Mutations in a minibinder against phosphoribosyl-AMP cyclohydrolase

The target is phosphoribosyl-AMP cyclohydrolase from Candidatus Altarchaeales.

Target sequence: MDNFDLYTVISQDYKTNEILMVAYANDEAVIKTFETGKVHYFSTSRKQLWLKGETSGHFQYVKEMDIDCDGDTILYKIEQKGAACHTGNRSCFFRRIEK

Starting binder sequence: NEKEEFLKELKNIKYSKAAFKIIKSIAKSDKNKKIKSYSDIKKNYKSPVEYLIDVLKNESKDAGYLFYIKLFIKMLPESKEKEKLKKAYLKAVQ

A model of the two together, with the target as the first chain:
């Protein structure tokens, strides 16, 4: 079984239920997340695994992992250290378009 | 003791912990009410592999089980049991 699968990953604050960010993971990233308890993603642009927070210290500690009904989207419920977004915002979803 | 027996079947202690968590999650989510834990798997099957092969035959379109089973397979050391489970998995996903 080669690594065919690319999952969409939604990371949610396990206490507040705030949606923090969306990214991608391959099977290796998911397995590493299980093994370490720290969220790993897969960068589609760099084609490599990355440990969230490795440089910034803003690690995401996994409390729960859910898979969606189609098996292609993962929900991580996490303890987020610091900001999830590279902009410095806690959540990457900080811009609002008027309804 | 159940964890120790499960770990005995896996050569890598690190993968054994993760694989054990996955098989427990599969058991908790099993629609067969007789299977809710690793202990139930041991009562009804010769091994976790045989249990998962049975799940694959009955749950071929349940993406949630397929996701967990694939992760479990990837965490197993190379063995004839792993290859048998891989074949059942591939058949279930076509």
């Amino acid at each position: 079984m080669d690594n065919f699968d690319l999952y969409t990953v939604i990371s949610q604050d396990y206490k507040t239920n705030e949606i923090l960010m969306v990214a991608y993971a391959n099977d290796e990233a998911v397995i590493k997340t299980f093994e370490t308890g720290k969220v790993h993603y897969f960068s589609t642009s760099r084609k490599q695994l990355w440990l969230k927070g490795e440089t910034s210290g803003h690690f995401q500690y996994v409390k729960e992992m859910d898979i969606d009904c189609d098996g292609d989207t993962i929900l991580y419920k996490i303890e987020q250290k610091g900001a999830a977004c590279h902009t410095g915002n806690r959540s990457c979803f900080f811009r609002r378009i008027e309804k | 003791n159940e964890k120790e027996e499960f770990l005995k079947e896996l050569k890598n202690i690190k993968y054994s912990k993760a694989a054990f968590k996955i098989i427990k999650s599969i058991a908790k989510s099993d629609k067969n009410k007789k299977i809710k834990s690793y202990s139930d798997i041991k009562k009804n099957y010769k091994s976790p592999v045989e249990y998962l092969i049975d799940v694959l035959k009955n749950e071929s379109k349940d993406a949630g089980y397929l996701f967990y089973i694939k992760l479990f397979i990837k965490m197993l050391p190379e063995s004839k049991e792993k290859e048998k489970l891989k074949k059942a998995y591939l058949k279930a996903v076509q």

All structures, and all gains, losses and neutral effects described here, are computational estimates rather than measurements.

1. The binder mutation L71E is predicted to weaken binding greatly relative to the starting design, which remains the baseline. L71, in helix 5, rests against target V30, I31 and F34, whereas the mutant cannot be placed reliably on the target. The likely cause is the cost of burying a carboxylate against this hydrophobic patch.

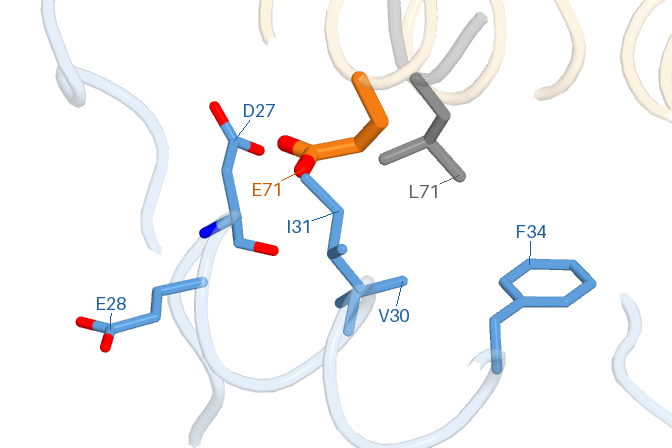
L71E is overlaid on the earlier design's pose near target D27, E28, V30, I31 and F34, with the old side chain gray, the new one orange and target residues blue. Each close-up shows one of several predicted models, with close polar atoms joined by dashes; a bond that most other predictions lack is treated as absent in the text.

2. With A63I, in helix 5, the modelled interface improves greatly, and the mutant becomes the baseline. Alanine lies against target D70, while isoleucine only grazes the target loop from D68 to G71, so local contacts do not explain the gain. Changes elsewhere may contribute: binder Y15 now meets target I31 and K32, and the backbone of binder K17 hydrogen-bonds to target E35. Meanwhile, binder I22 and M75 lose target F34, and binder L71 loses target V30.

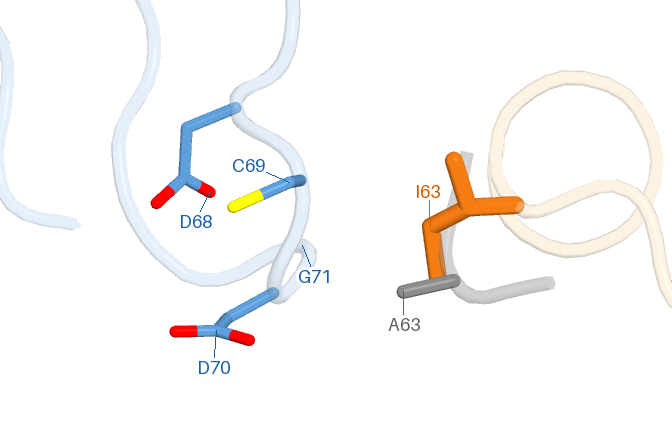
A63I is shown with target D68, C69, D70 and G71.

3. V55I/E59N/Y68L is predicted to bind much more tightly, and all three mutations are carried forward. Binder positions 55, in helix 4, and 59, in a loop, make no persistent target contact before or after. Position 68, in helix 5, touches target F34 as either residue. Binder K21 and I22 gain contact with that ring, and binder I63 settles against target D70. The smaller leucine may let its neighbours close around target F34, although no mutation is tested alone.

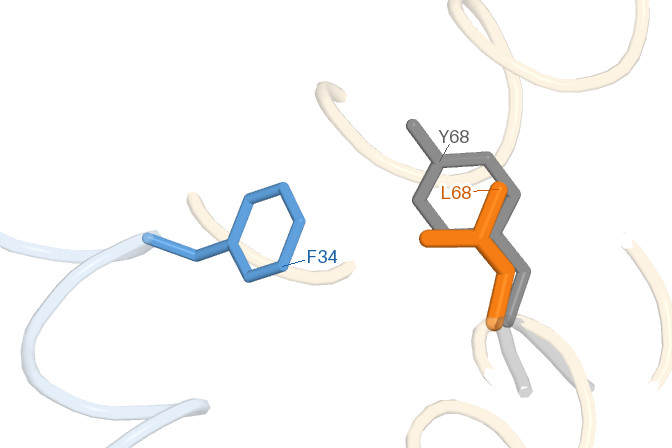
Y68L is shown with target F34.

4. K70H/M75D/Y89D sharply reduces predicted binding and is discarded. In baseline helix 5, K70 hydrogen-bonds to target Y7 and forms a salt bridge with target D27, while M75 covers target I31. Binder Y89, in helix 6, only brushes target M1. No dependable binding mode emerges for the mutant. Losing the lysine's charge and placing an aspartate beside a hydrophobic residue are both plausible causes.

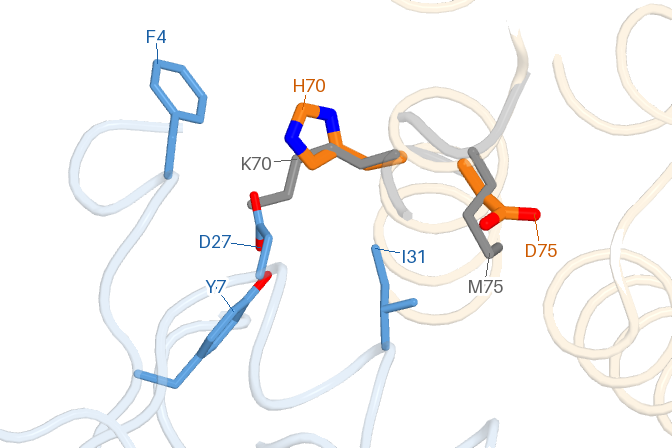
K70H and M75D are overlaid on the earlier design's pose near target F4, Y7, D27 and I31.

5. With A18E, in helix 2, the modelled interface deteriorates markedly, so alanine stays. Both residues contact target F34 and E35, but the backbone hydrogen bond to E35 disappears, as does the packing of binder Y15 against target I31, K32 and E35. New contacts from binder K74 to target I31 and binder M75 to target F34 do not compensate. The site probably has little room for a larger side chain, and repulsion from target E35 may add to the cost.

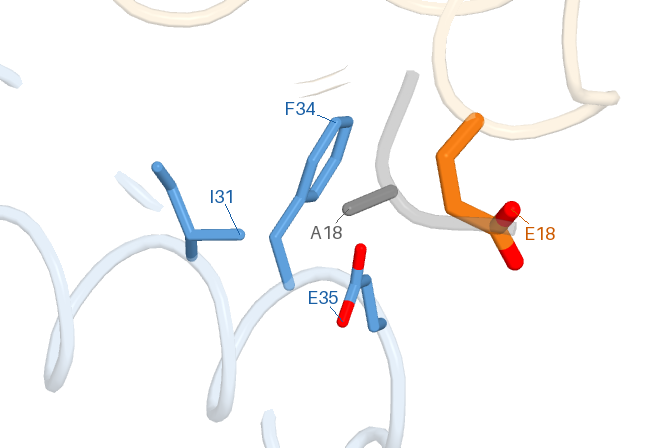
A18E is shown with target I31, F34 and E35.

6. G64K, in helix 5, is predicted to stabilize the complex and joins the baseline. Like glycine, the lysine makes only glancing contact with target I67. Its binder neighbour I63 gains packing against target I67 and loses it against target G71. The benefit may therefore be indirect, perhaps because replacing a flexible glycine steadies the helix.

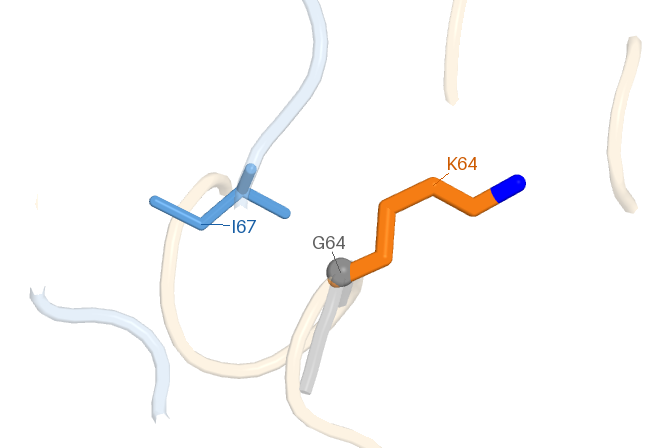
G64K is shown with target I67.

7. The L68F mutant is predicted to bind more weakly and is not kept. Either side chain contacts target F34. In the mutant, however, binder F67 trades target M65 for F34, and binder I63 loses target D70. An aromatic ring at position 68 may disturb the surrounding packing, consistent with the gain in mutant 3, where tyrosine is removed.

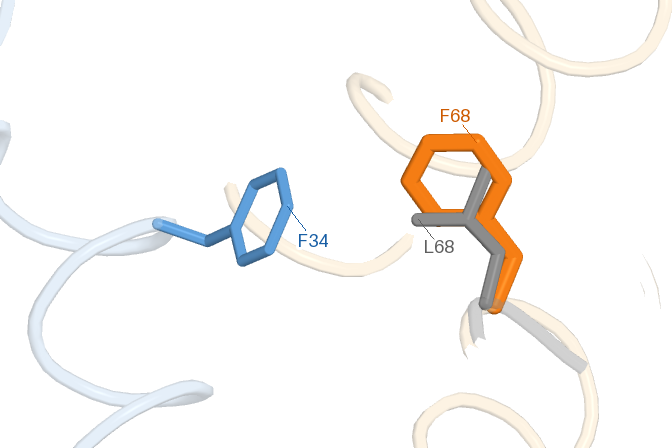
L68F is shown with target F34.

8. For I63R, predicted binding is reduced, and the baseline stands. Isoleucine lies against target I67 and D70, whereas arginine contacts target D70 and G71 without forming a salt bridge. The mutant appears to give up a hydrophobic contact and gain no charge pair in return, despite the acidic loop nearby.

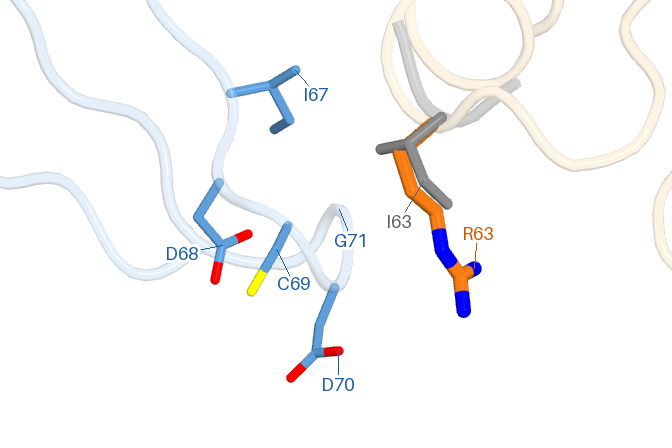
I63R is shown with target I67, D68, C69, D70 and G71.

9. I73S leaves predicted binding essentially unchanged and is not adopted. This helix 5 residue touches target M1 in the starting design, but has no lasting target contact in either the current baseline or the mutant. That probably explains why a small polar side chain is tolerated.

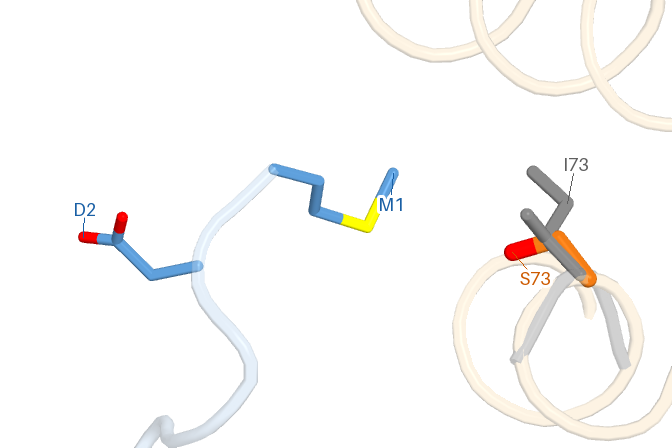
I73S is shown with target M1 and D2.

10. K70W is predicted to destabilize the complex, and lysine is retained. In the baseline, its amino group forms salt bridges with target D5 and D27 and a hydrogen bond with target Y7. Tryptophan offers only a hydrogen bond to target D27. A bulky neutral ring seems a poor substitute for a flexible cation between carboxylates.

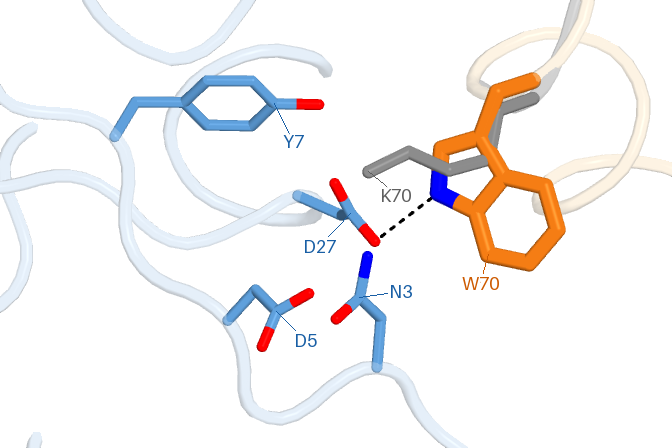
K70W is shown with target N3, D5, Y7 and D27.

11. F67A causes a large drop in predicted binding and is rejected. From helix 5, binder F67 reaches a hydrophobic surface formed by target Y7, V30, M65, I67 and I74, while alanine scarcely reaches target I67. The binder shifts, and its Y15, I63 and L71 lose interactions with target E28, I67 and F34, respectively. The ring thus appears to anchor the orientation of the whole binder.

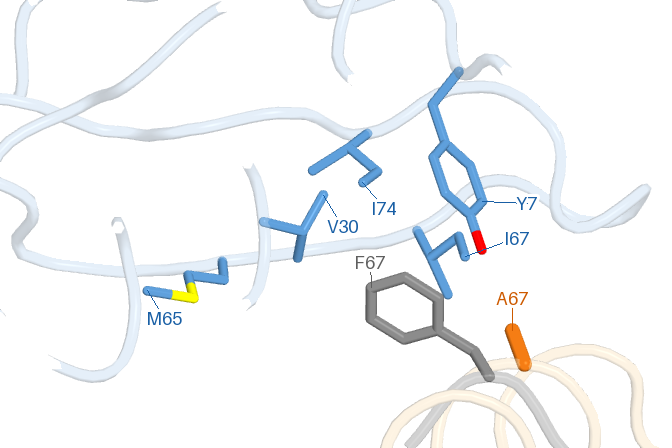
F67A is shown with target Y7, V30, M65, I67 and I74.

12. Y15S/A18D/K36I is predicted to bind far more weakly, leaving the baseline in place. Binder Y15, in a loop, hydrogen-bonds to target E28 and lies across target I31, K32 and E35, whereas serine only hydrogen-bonds to E35. Binder D18 still touches target E35 but lacks alanine's backbone bond to it and its contact with target F34. Loop position 36 makes no stable contact as either residue. Binder K17 also loses target E35, and binder K21 loses its bond to the target F34 backbone. Changes at 15 and 18 could each loosen this region, but their effects cannot be separated.

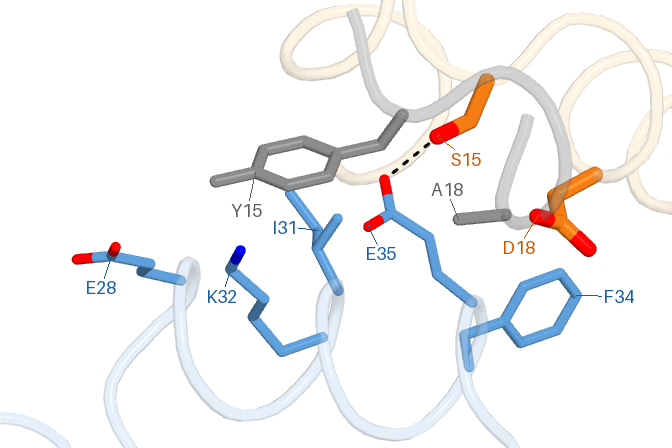
A18D and Y15S are shown with target E28, I31, K32, F34 and E35.

13. With Y15H/K70R/K74T, the modelled interface deteriorates, and none of the mutations is kept. Histidine preserves the tyrosine's packing but hydrogen-bonds to target E35 instead of E28. Arginine keeps the salt bridge to target D27 and touches target M1 and F4, but loses target D5 and Y7. At position 74, in helix 5, threonine contacts target I31 in place of the lysine's packing and salt bridge with target D27. A thinner network of charge pairs is a plausible cause, though no single mutation can be blamed.

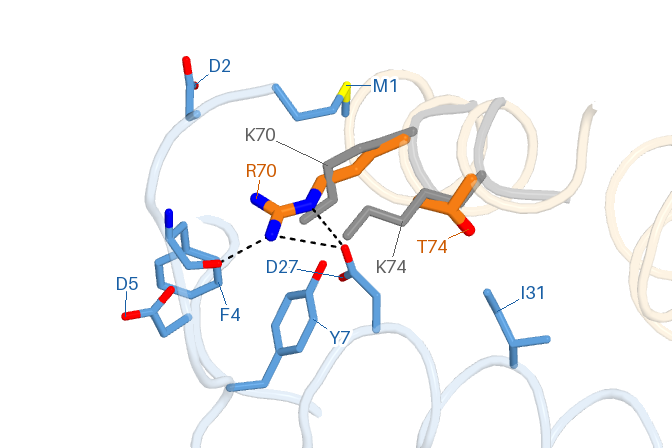
K70R and K74T are shown with target M1, D2, F4, D5, Y7, D27 and I31.

14. K21M, in helix 2, has little effect on predicted binding and is not carried forward. Methionine still lies against target F34 and also reaches target M65, but lacks the lysine's hydrogen bond to the F34 backbone. Binder F67 exchanges target M65 for F34, binder Y15 loses its bond to target E28, and binder I63 loses target I67. The added nonpolar contacts may roughly offset these losses.

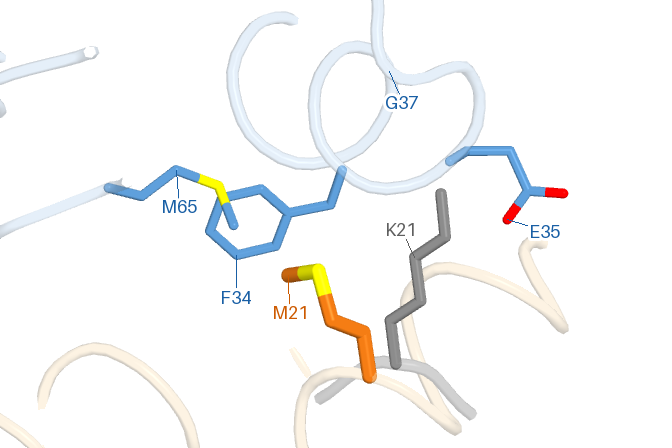
K21M is shown with target F34, E35, G37 and M65.

15. A18V is predicted to destabilize the complex strongly and is discarded. Valine still contacts target F34 and E35, but the backbone hydrogen bond to E35 is lost. Binder K17 loses its bond and packing with target E35, and binder K21 its packing with target F34. Because valine is uncharged, size is the simplest explanation shared with A18E: extra bulk probably holds helix 2 away from the target.

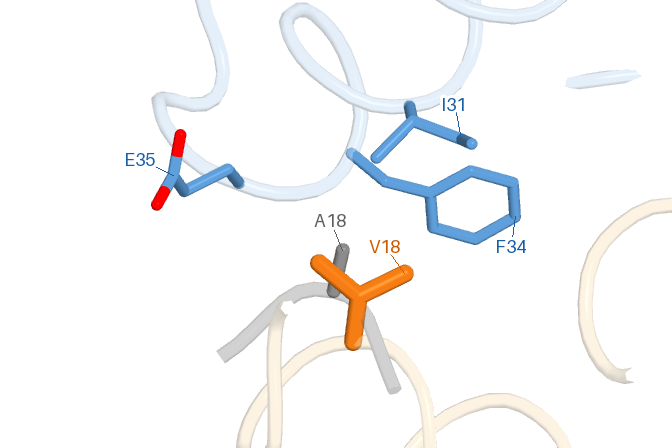
A18V is shown with target I31, F34 and E35.

16. With S16K, in helix 2, predicted binding is about the same, and serine stays. The serine makes marginal contact with target E35, whereas the lysine hydrogen-bonds to it through the backbone. This bond does not use the new positive charge and brings no evident net benefit.

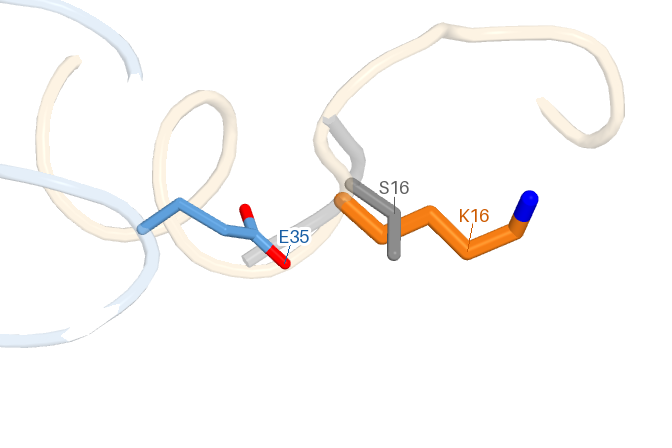
S16K is shown with target E35.

17. For A18S/I22T/L71I, predicted binding is greatly reduced, and the baseline is retained. All three original residues contact target F34, with binder A18 also engaging target E35 and binder L71 target D27 and I31. The mutant's placement is too uncertain to assign contacts. Added polarity at 18 and 22 in helix 2, or a β-branched side chain at 71, could spoil the fit around target F34, but the individual effects are unresolved.

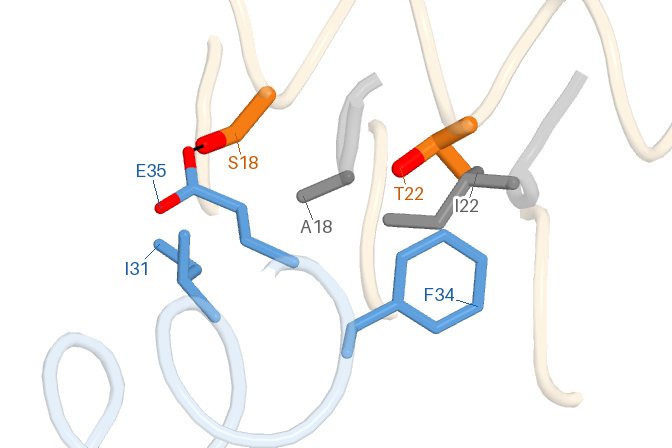
A18S and I22T are overlaid on the earlier design's pose near target I31, F34 and E35.

18. K17R, in helix 2, leaves predicted binding effectively unchanged and is not adopted. Both residues rest against target E35 and hydrogen-bond to it through the backbone, so either long, basic side chain appears to serve.

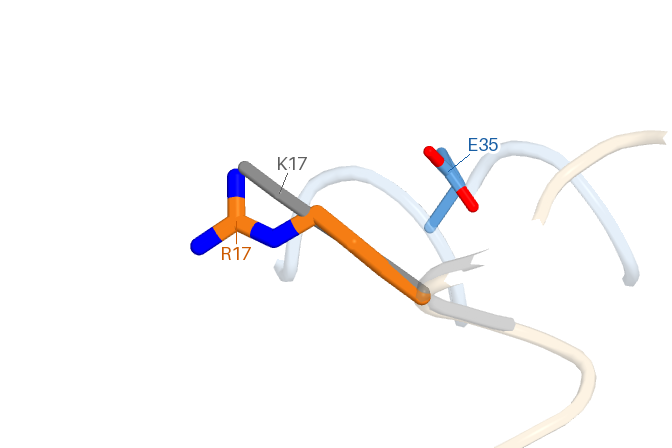
K17R is shown with target E35.

The best design overall is mutant 6, which carries V55I/E59N/A63I/G64K/Y68L. It is predicted to bind much more tightly than the starting design, and its interface is modelled with confidence.

Final binder sequence: NEKEEFLKELKNIKYSKAAFKIIKSIAKSDKNKKIKSYSDIKKNYKSPVEYLIDILKNNSKDIKYLFLIKLFIKMLPESKEKEKLKKAYLKAVQ

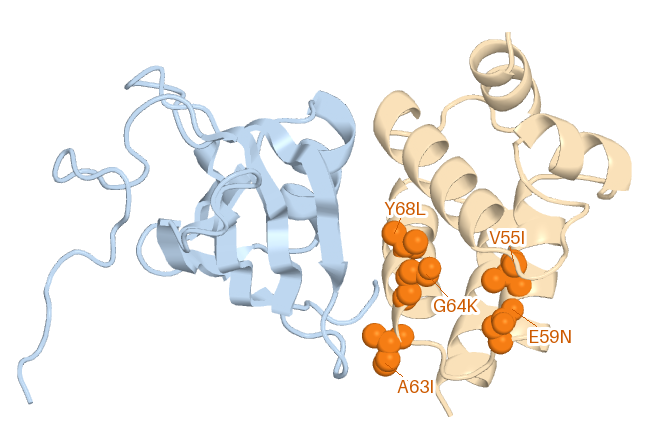
The final complex is shown with the target pale blue, the binder pale orange and the side chains that differ from the start as orange spheres.

The predictions favor a binder whose helix 5 presents a hydrophobic face to this target. A large nonpolar ring at binder position 67 covers target Y7, V30, M65, I67 and I74, while leucine at 71 meets target I31 and F34. Binder I22 and M75 extend this packing. Isoleucine is preferred to alanine or arginine at binder position 63, leucine to phenylalanine at 68, and lysine to glycine at 64. Beside this face, binder K70 pairs with target D5 and D27. Binder K74 also pairs with target D27, although its contribution is not isolated.

Against target F34 and E35, the predictions favor a close approach by helix 2, with alanine at binder position 18 and backbone hydrogen bonds from positions 17 and 18. An aromatic residue at binder position 15 covers target I31 and K32, though it is varied only in combination. Binder positions 16, 17, 21 and 73 tolerate the substitutions tried. The binder changes to avoid are added bulk at 18, loss of the ring at 67, a bulky neutral replacement for lysine at 70, and acidic side chains facing the hydrophobic patch around target I31 and F34.